The DUF1232 domain-containing protein presents a largely helical site where nonpolar side chains lie among charged and polar groups. A binder must cover the oily surface without stranding those groups away from water. Here a minibinder of 73 residues and two helices is edited in rounds, each compared with the working design, the best so far. All structures and binding outcomes are computed, and none has been checked by experiment.

Target sequence: MTAKAKPADPSDVLDPKKALVPSVVKINEARVTKGFWPKIQRTAARIPFADQALAAWYAARDPQTPMAVKGMIFAGLAYFVMPVDAIPDIFAGIGYTDDAAVITALLALVGANIKRRHRDQAEDAVQRLKAK

Starting binder: SPMSDEEKYNFGMSWAVALAMMIEFHEKLLKEAKAEKDKDSIKYLKKILKAVKRAQKRNKKFILKVAEKIKNQ

Predicted structure:
Amino acid sequence: MTAKAKPADPSDVLDPKKALVPSVVKINEARVTKGFWPKIQRTAARIPFADQALAAWYAARDPQTPMAVKGMIFAGLAYFVMPVDAIPDIFAGIGYTDDAAVITALLALVGANIKRRHRDQAEDAVQRLKAK
Amino acid sequence: SPMSDEEKYNFGMSWAVALAMMIEFHEKLLKEAKAEKDKDSIKYLKKILKAVKRAQKRNKKFILKVAEKIKNQ
Repeated sequence: MTAKAKPADPSDVLDPKKALVPSVVKINEARVTKGFWPKIQRTAARIPFADQALAAWYAARDPQTPMAVKGMIFAGLAYFVMPVDAIPDIFAGIGYTDDAAVITALLALVGANIKRRHRDQAEDAVQRLKAK
Repeated sequence: SPMSDEEKYNFGMSWAVALAMMIEFHEKLLKEAKAEKDKDSIKYLKKILKAVKRAQKRNKKFILKVAEKIKNQ
């Protein structure tokens, strides 16, 4: 196994500081970086909250964003870019189902950590995606 | 291609971070709503927290199941 990610102790999962294992954050960052733009380009007009996903992307890449916030945003965006064939396995674990309250809670948390400049960058990106 | 067990574990751990932070954030908002006696916000935030805590419980079971599978490889 040459991957740098190692499973953290499951008992640490309730402690956000321990769950921000650097290797996990780096894996999520790489997955999101590879998958985000192709996904958003194909689906921007059809995905609700696409503008918030873009703002979160810019916030996560901002050097001034605290590492804990970056880790949280990349974890949320990893869900957005998840491959379709992985969805059934994840549904079994997290109860993906139709709990809009969980999605609403995630969007509220992310929004509280987004600055005006990130929203401006997202607006510019949306205009470029619409302009073709 | 399907996610490996290690990738499933890492996804579950990442989602656990987000869920824990959602709970902490909304509990702070609930405390503030109670101090302001904002009945509508209190009702809303309790509903949100119930749903997120349920999702956290299911995600913990998922992580433990995947971790056991990795341990037995």

Round 1. What does Pro2Leu do in the binder's opening loop?

Prediction: Binding is essentially unchanged. Proline grazes target Asp85, whereas leucine rests against target Asp89, and the salt bridges from binder Lys8 and Arg54 disappear. The starting sequence remains the working design.

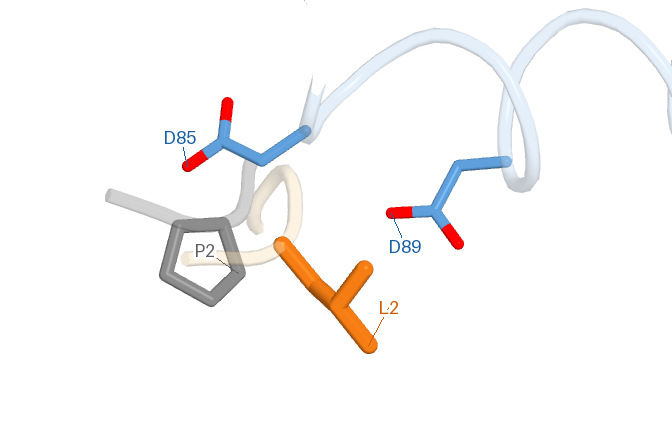
Pro2Leu is shown near target Asp85 and Asp89, with the old side chain gray, the new one orange and target residues blue. Throughout, dashed lines are the polar contacts of just the one model drawn; a bond that most other predictions lack is treated as absent in the text.

Round 2. How does the first helix take Tyr9Leu/His26Phe?

Prediction: The pair gives a predicted loss and is dropped. Leu9 still meets target Pro7 but cannot make tyrosine's hydrogen bond to the backbone of target Ala8. Phe26 keeps target Ala105 and adds Ala108. Either edit could be responsible.

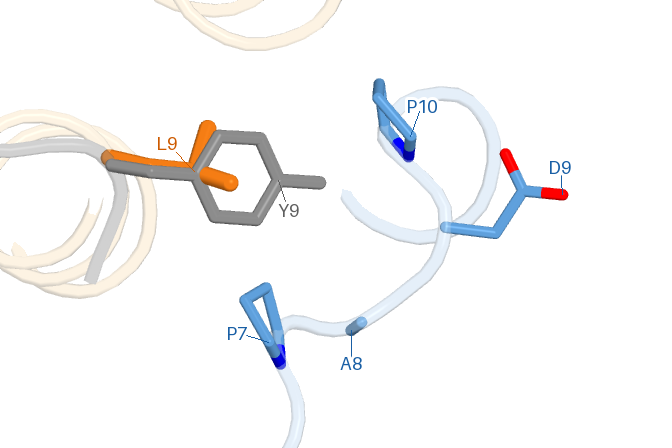
Tyr9Leu appears beside target Pro7 and Ala8.

Round 3. Does Tyr44Phe, in the second helix, alter binding?

Prediction: No real change is expected, so tyrosine stays. Either ring only brushes target Thr104, suggesting that the hydroxyl contributes little.

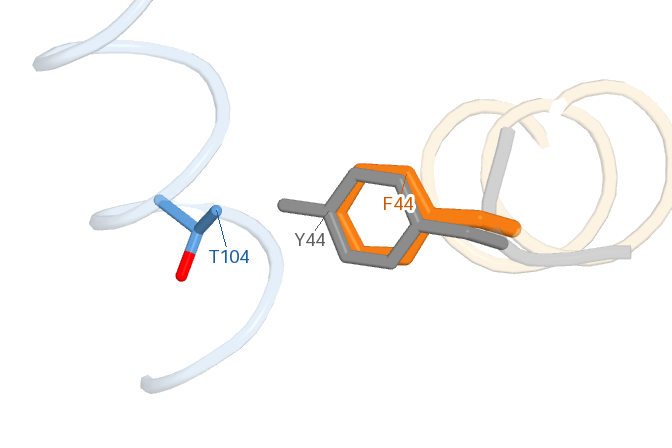
Tyr44Phe is drawn with target Thr104.

Round 4. What follows from Glu7Asp/Ile70Phe, one edit in each helix?

Prediction: The variant is level with the working design and is not kept. Both acids at position 7 make only glancing contact with target Arg31. Phe70 reaches target Pro7, where isoleucine has no steady partner, without evident benefit to the pair.

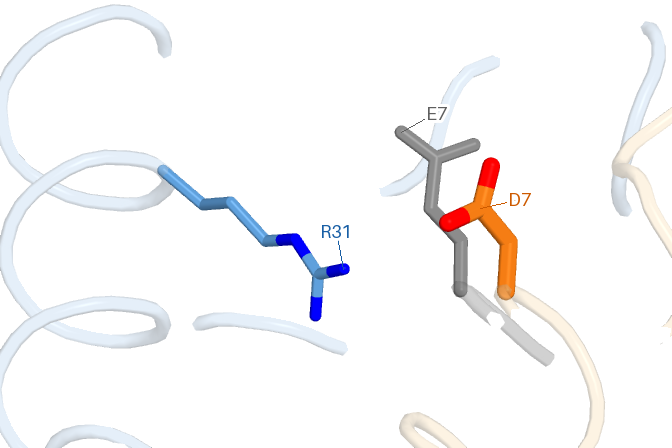
Glu7Asp is shown near target Arg31.

Round 5. What happens when Ala16Leu enlarges a side chain in the first helix?

Prediction: This is a predicted gain, and Leu16 joins the working design. Local contacts do not explain it: alanine sits against target Val13, while leucine only skims Val13 and Ala19. The benefit may be indirect, since binder Tyr9 now reaches target Ala5 and Lys6, and binder Asn10 hydrogen-bonds to target Asn28.

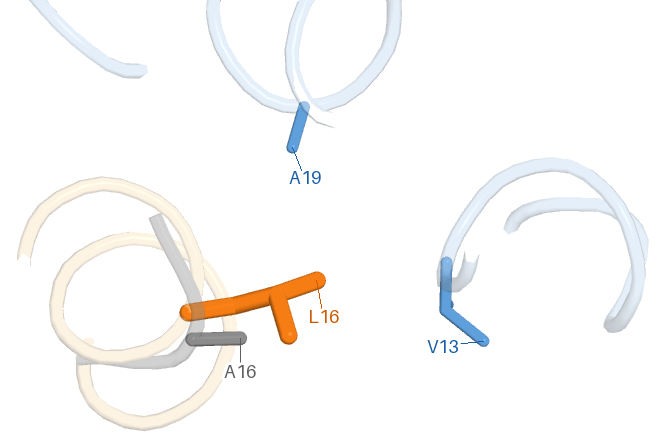
Ala16Leu appears with target Val13 and Ala19.

Round 6. How does Ser14Lys/Ala18Leu fare in the middle of that helix?

Prediction: It is expected to be a far weaker binder and is discarded. Ser14 hydrogen-bonds to target Asn28 and lies against Ala75, while binder Ala18 grazes target Met72, Ala75 and Leu109. The variant cannot be placed reliably on the target. Crowding by larger side chains or burial of lysine's charge could explain this.

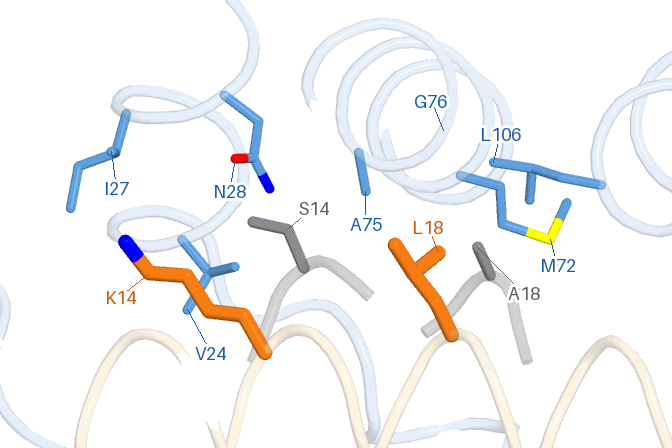
Ser14Lys/Ala18Leu is drawn among target residues including Asn28, Met72 and Ala75.

Round 7. What does removing a hydroxyl through Tyr9Phe do?

Prediction: Binding holds about steady, and the edit is not adopted. The ring trades target Ala5, Lys6, Pro7 and the hydrogen bond to Ala8 for contact with target Val13. That bond therefore seems dispensable when an aromatic ring can settle elsewhere.

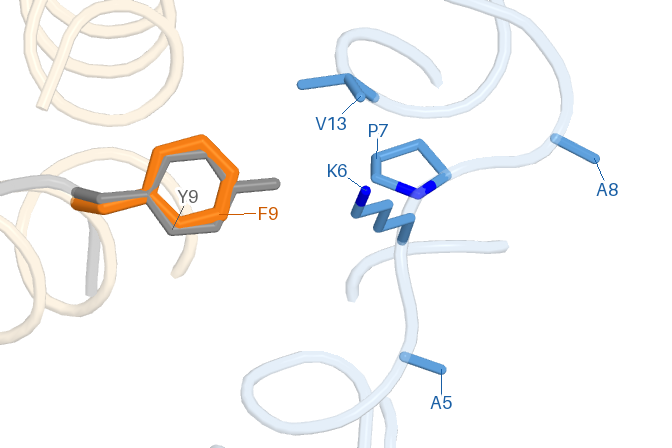
Tyr9Phe is shown with target Ala5, Lys6, Pro7, Ala8 and Val13.

Round 8. What comes of Ser1Tyr/Asn10His, in the opening loop and first helix?

Prediction: The outcome is neutral, leaving the working design as it is. Tyr1 retains a backbone hydrogen bond to target Asp85 and adds contact with Pro83 and Ala86. His10 exchanges the hydrogen bond to target Asn28 for packing against Ile27. These changes may offset each other.

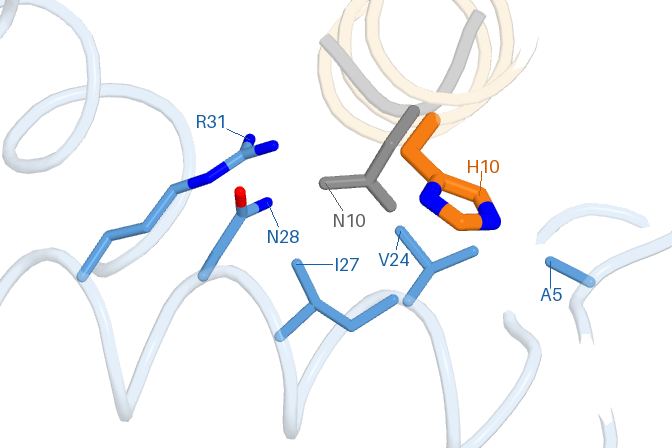
Asn10His appears near target Ile27 and Asn28.

Round 9. How does Met13Arg, which adds a charge to the first helix, affect binding?

Prediction: A stronger binder is expected, and Arg13 is carried forward. Methionine lies against target Val13 and Ala19. Arginine keeps the Ala19 contact and hydrogen-bonds to the target backbone at Val13 and Lys18. It probably suits this spot because its hydrocarbon stem can pack while its tip donates hydrogen bonds to carbonyl oxygens.

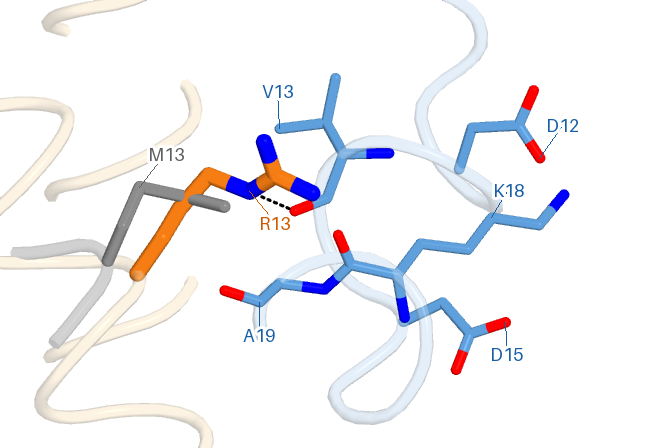
Met13Arg is drawn with target Val13, Lys18 and Ala19.

Round 10. What is the effect of His26Phe/Lys60Glu, spanning both helices?

Prediction: A loss is predicted, and neither edit stays. Phe26 again adds target Ala108 to Ala105, and binder position 60 touches target Leu14 with either charge. Binder Asn10 loses target Val24, but the contacts offer no clear cause. His26Phe is common to this loss and that of round 2, though neither isolates it.

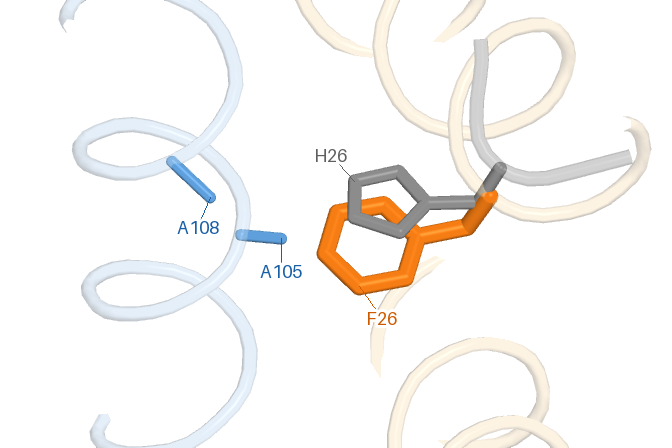
His26Phe is shown beside target Ala105 and Ala108.

Round 11. What do the neighboring edits Tyr9Phe/Asn10Glu do together?

Prediction: They bring a predicted gain, and both enter the working design. The ring at position 9 stays on target Val13, while binder position 10 moves from target Val24 to Ile27. Binder Met3 picks up target Met82 and Pro88, and binder Phe11 swaps target Tyr79 for Pro88. The neutral result of round 7 points toward Glu10, but that round lacks Arg13, so the credit remains uncertain.

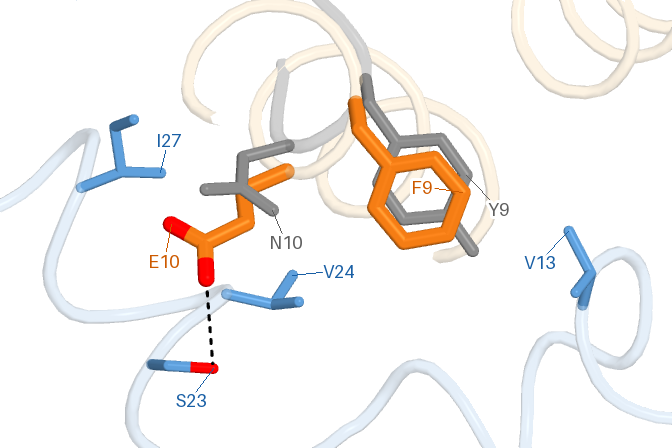
Tyr9Phe/Asn10Glu appears with target Val13, Val24 and Ile27.

Round 12. How does the design respond to Met3Lys/Trp15Leu?

Prediction: The predicted loss is large, and the pair is rejected. In the loop, Lys3 finds no steady partner where methionine covers target Met82 and Pro88. In the first helix, Leu15 meets target Ile94 instead of tryptophan's partners, Ala75 and Phe91. Reduced nonpolar packing is a plausible cause, though the salt bridge from binder Glu7 to target Arg31 also goes.

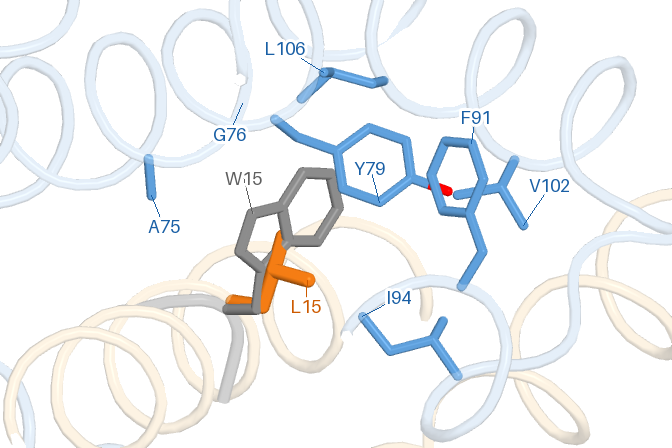
Trp15Leu is drawn among target residues including Ala75, Phe91 and Ile94.

Round 13. What does Glu7Ala do near the start of the first helix?

Prediction: This is expected to be a weaker binder, so Glu7 stays. In the working design glutamate now forms a salt bridge with target Arg31, which alanine merely brushes. The missing charge pair probably matters, although packing also rearranges around target Pro88.

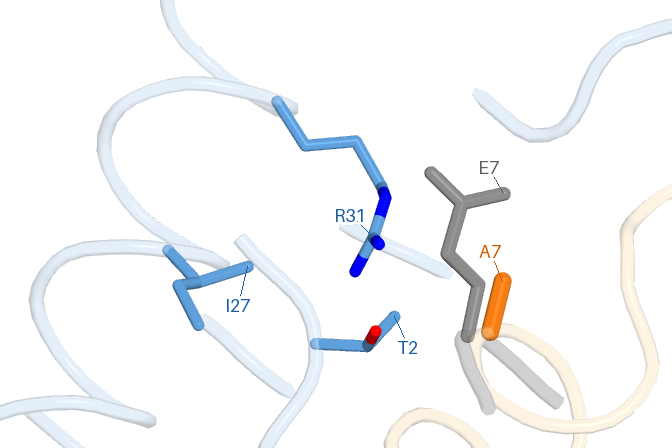
Glu7Ala is shown near target Ile27 and Arg31.

Round 14. What happens with Arg13Met/Leu16Ala?

Prediction: A large predicted loss rules the pair out. Met13 touches target Val13 without arginine's hydrogen bonds. Leu16, which by now lies against target Leu14 and Pro16, becomes an alanine that scarcely reaches target Val13. The binder also shifts on the target, and the two edits' shares cannot be separated.

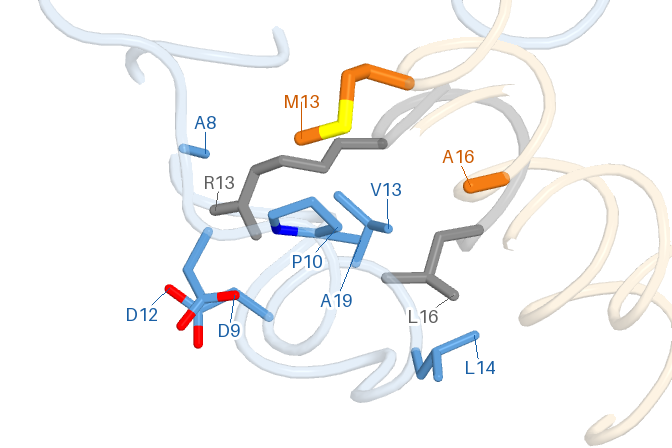
Arg13Met/Leu16Ala appears with target Val13, Leu14 and Ala19.

Round 15. How does the second helix take Ala51Thr/Val52Lys?

Prediction: A much weaker binder is expected, and the edits are set aside. Ala51 lightly touches target Asp99, Ala101 and Val102, and binder Val52 skims target Val102 and Ala105. No dependable binding arrangement emerges for the variant. Added bulk, or a charge facing nonpolar residues, may be the obstacle.

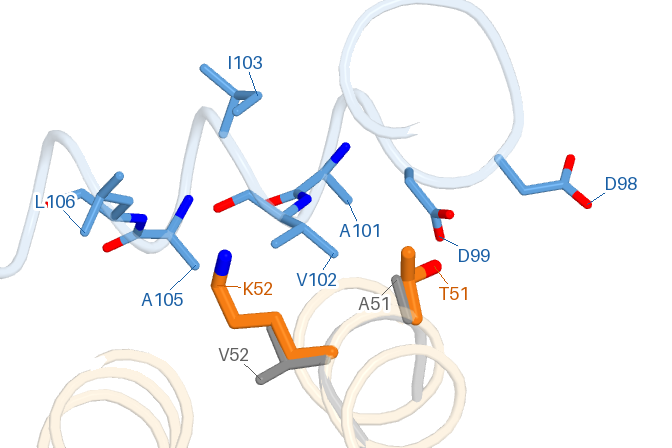
Ala51Thr/Val52Lys is laid onto the earlier design's pose, near target Asp99, Ala101, Val102 and Ala105.

Round 16. What does Arg13Met do alone?

Prediction: It causes a large predicted loss, so arginine remains. Methionine preserves contact with target Val13 and Ala19 but cannot bond to the target backbone at Val13 and Lys18. Together with round 9, this suggests that arginine's polar tip supplies its advantage, though binder Met3 and Phe11 also lose target Pro88.

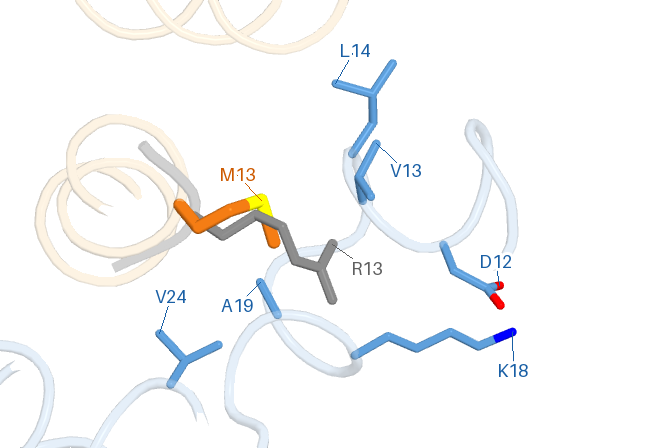
Arg13Met is drawn with target Val13, Lys18 and Ala19.

Round 17. What does the larger ring of Phe9Trp bring?

Prediction: The result is a predicted loss, and Phe9 is retained. Tryptophan keeps target Val13 and adds Pro7, but binder Arg13 no longer packs against Val13, and binder Met3 and Phe11 leave target Pro88. The extra bulk may unsettle its neighbors.

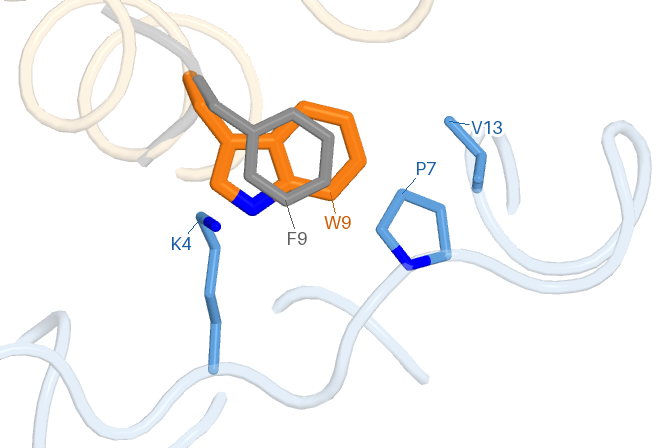
Phe9Trp is shown near target Lys4, Pro7 and Val13.

The best design overall comes from round 11. It carries Tyr9Phe/Asn10Glu/Met13Arg/Ala16Leu and is expected to be a far stronger binder than the start, with a confidently modelled interface.

Final binder: SPMSDEEKFEFGRSWLVALAMMIEFHEKLLKEAKAEKDKDSIKYLKKILKAVKRAQKRNKKFILKVAEKIKNQ

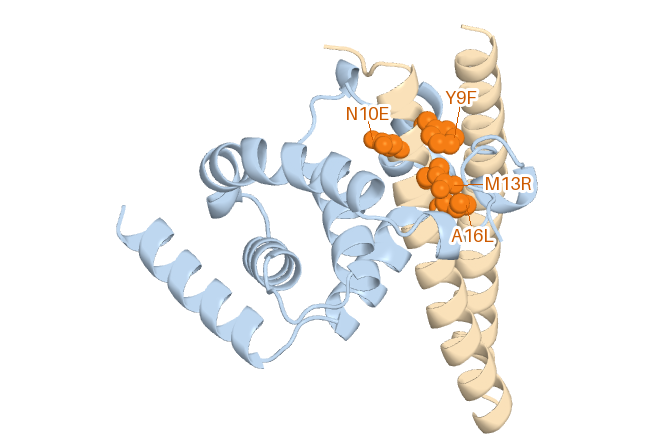
The final complex shows the target in pale blue and the binder in pale orange, with side chains that differ from the start as orange spheres.

The predictions favor a first helix that combines broad nonpolar packing with a few well-placed polar groups. The clearest preferences in the binder are arginine at 13 for the target backbone, glutamate at 7 for target Arg31, and leucine at 16 beside target Leu14 and Pro16. Binder Phe9 and Glu10 are favored as a pair. The binder's Met3 and Trp15 supply nonpolar contact, as do its unedited Phe11, Val17, Met21, Met22, Phe25 and Phe62.

The predictions disfavor methionine at binder position 13, alanine at 7 and tryptophan at 9. On the less specific evidence of paired edits, they also favor keeping Met3, Trp15 and His26, leaving positions 14 and 18 small, and avoiding extra bulk or charge at 51 and 52.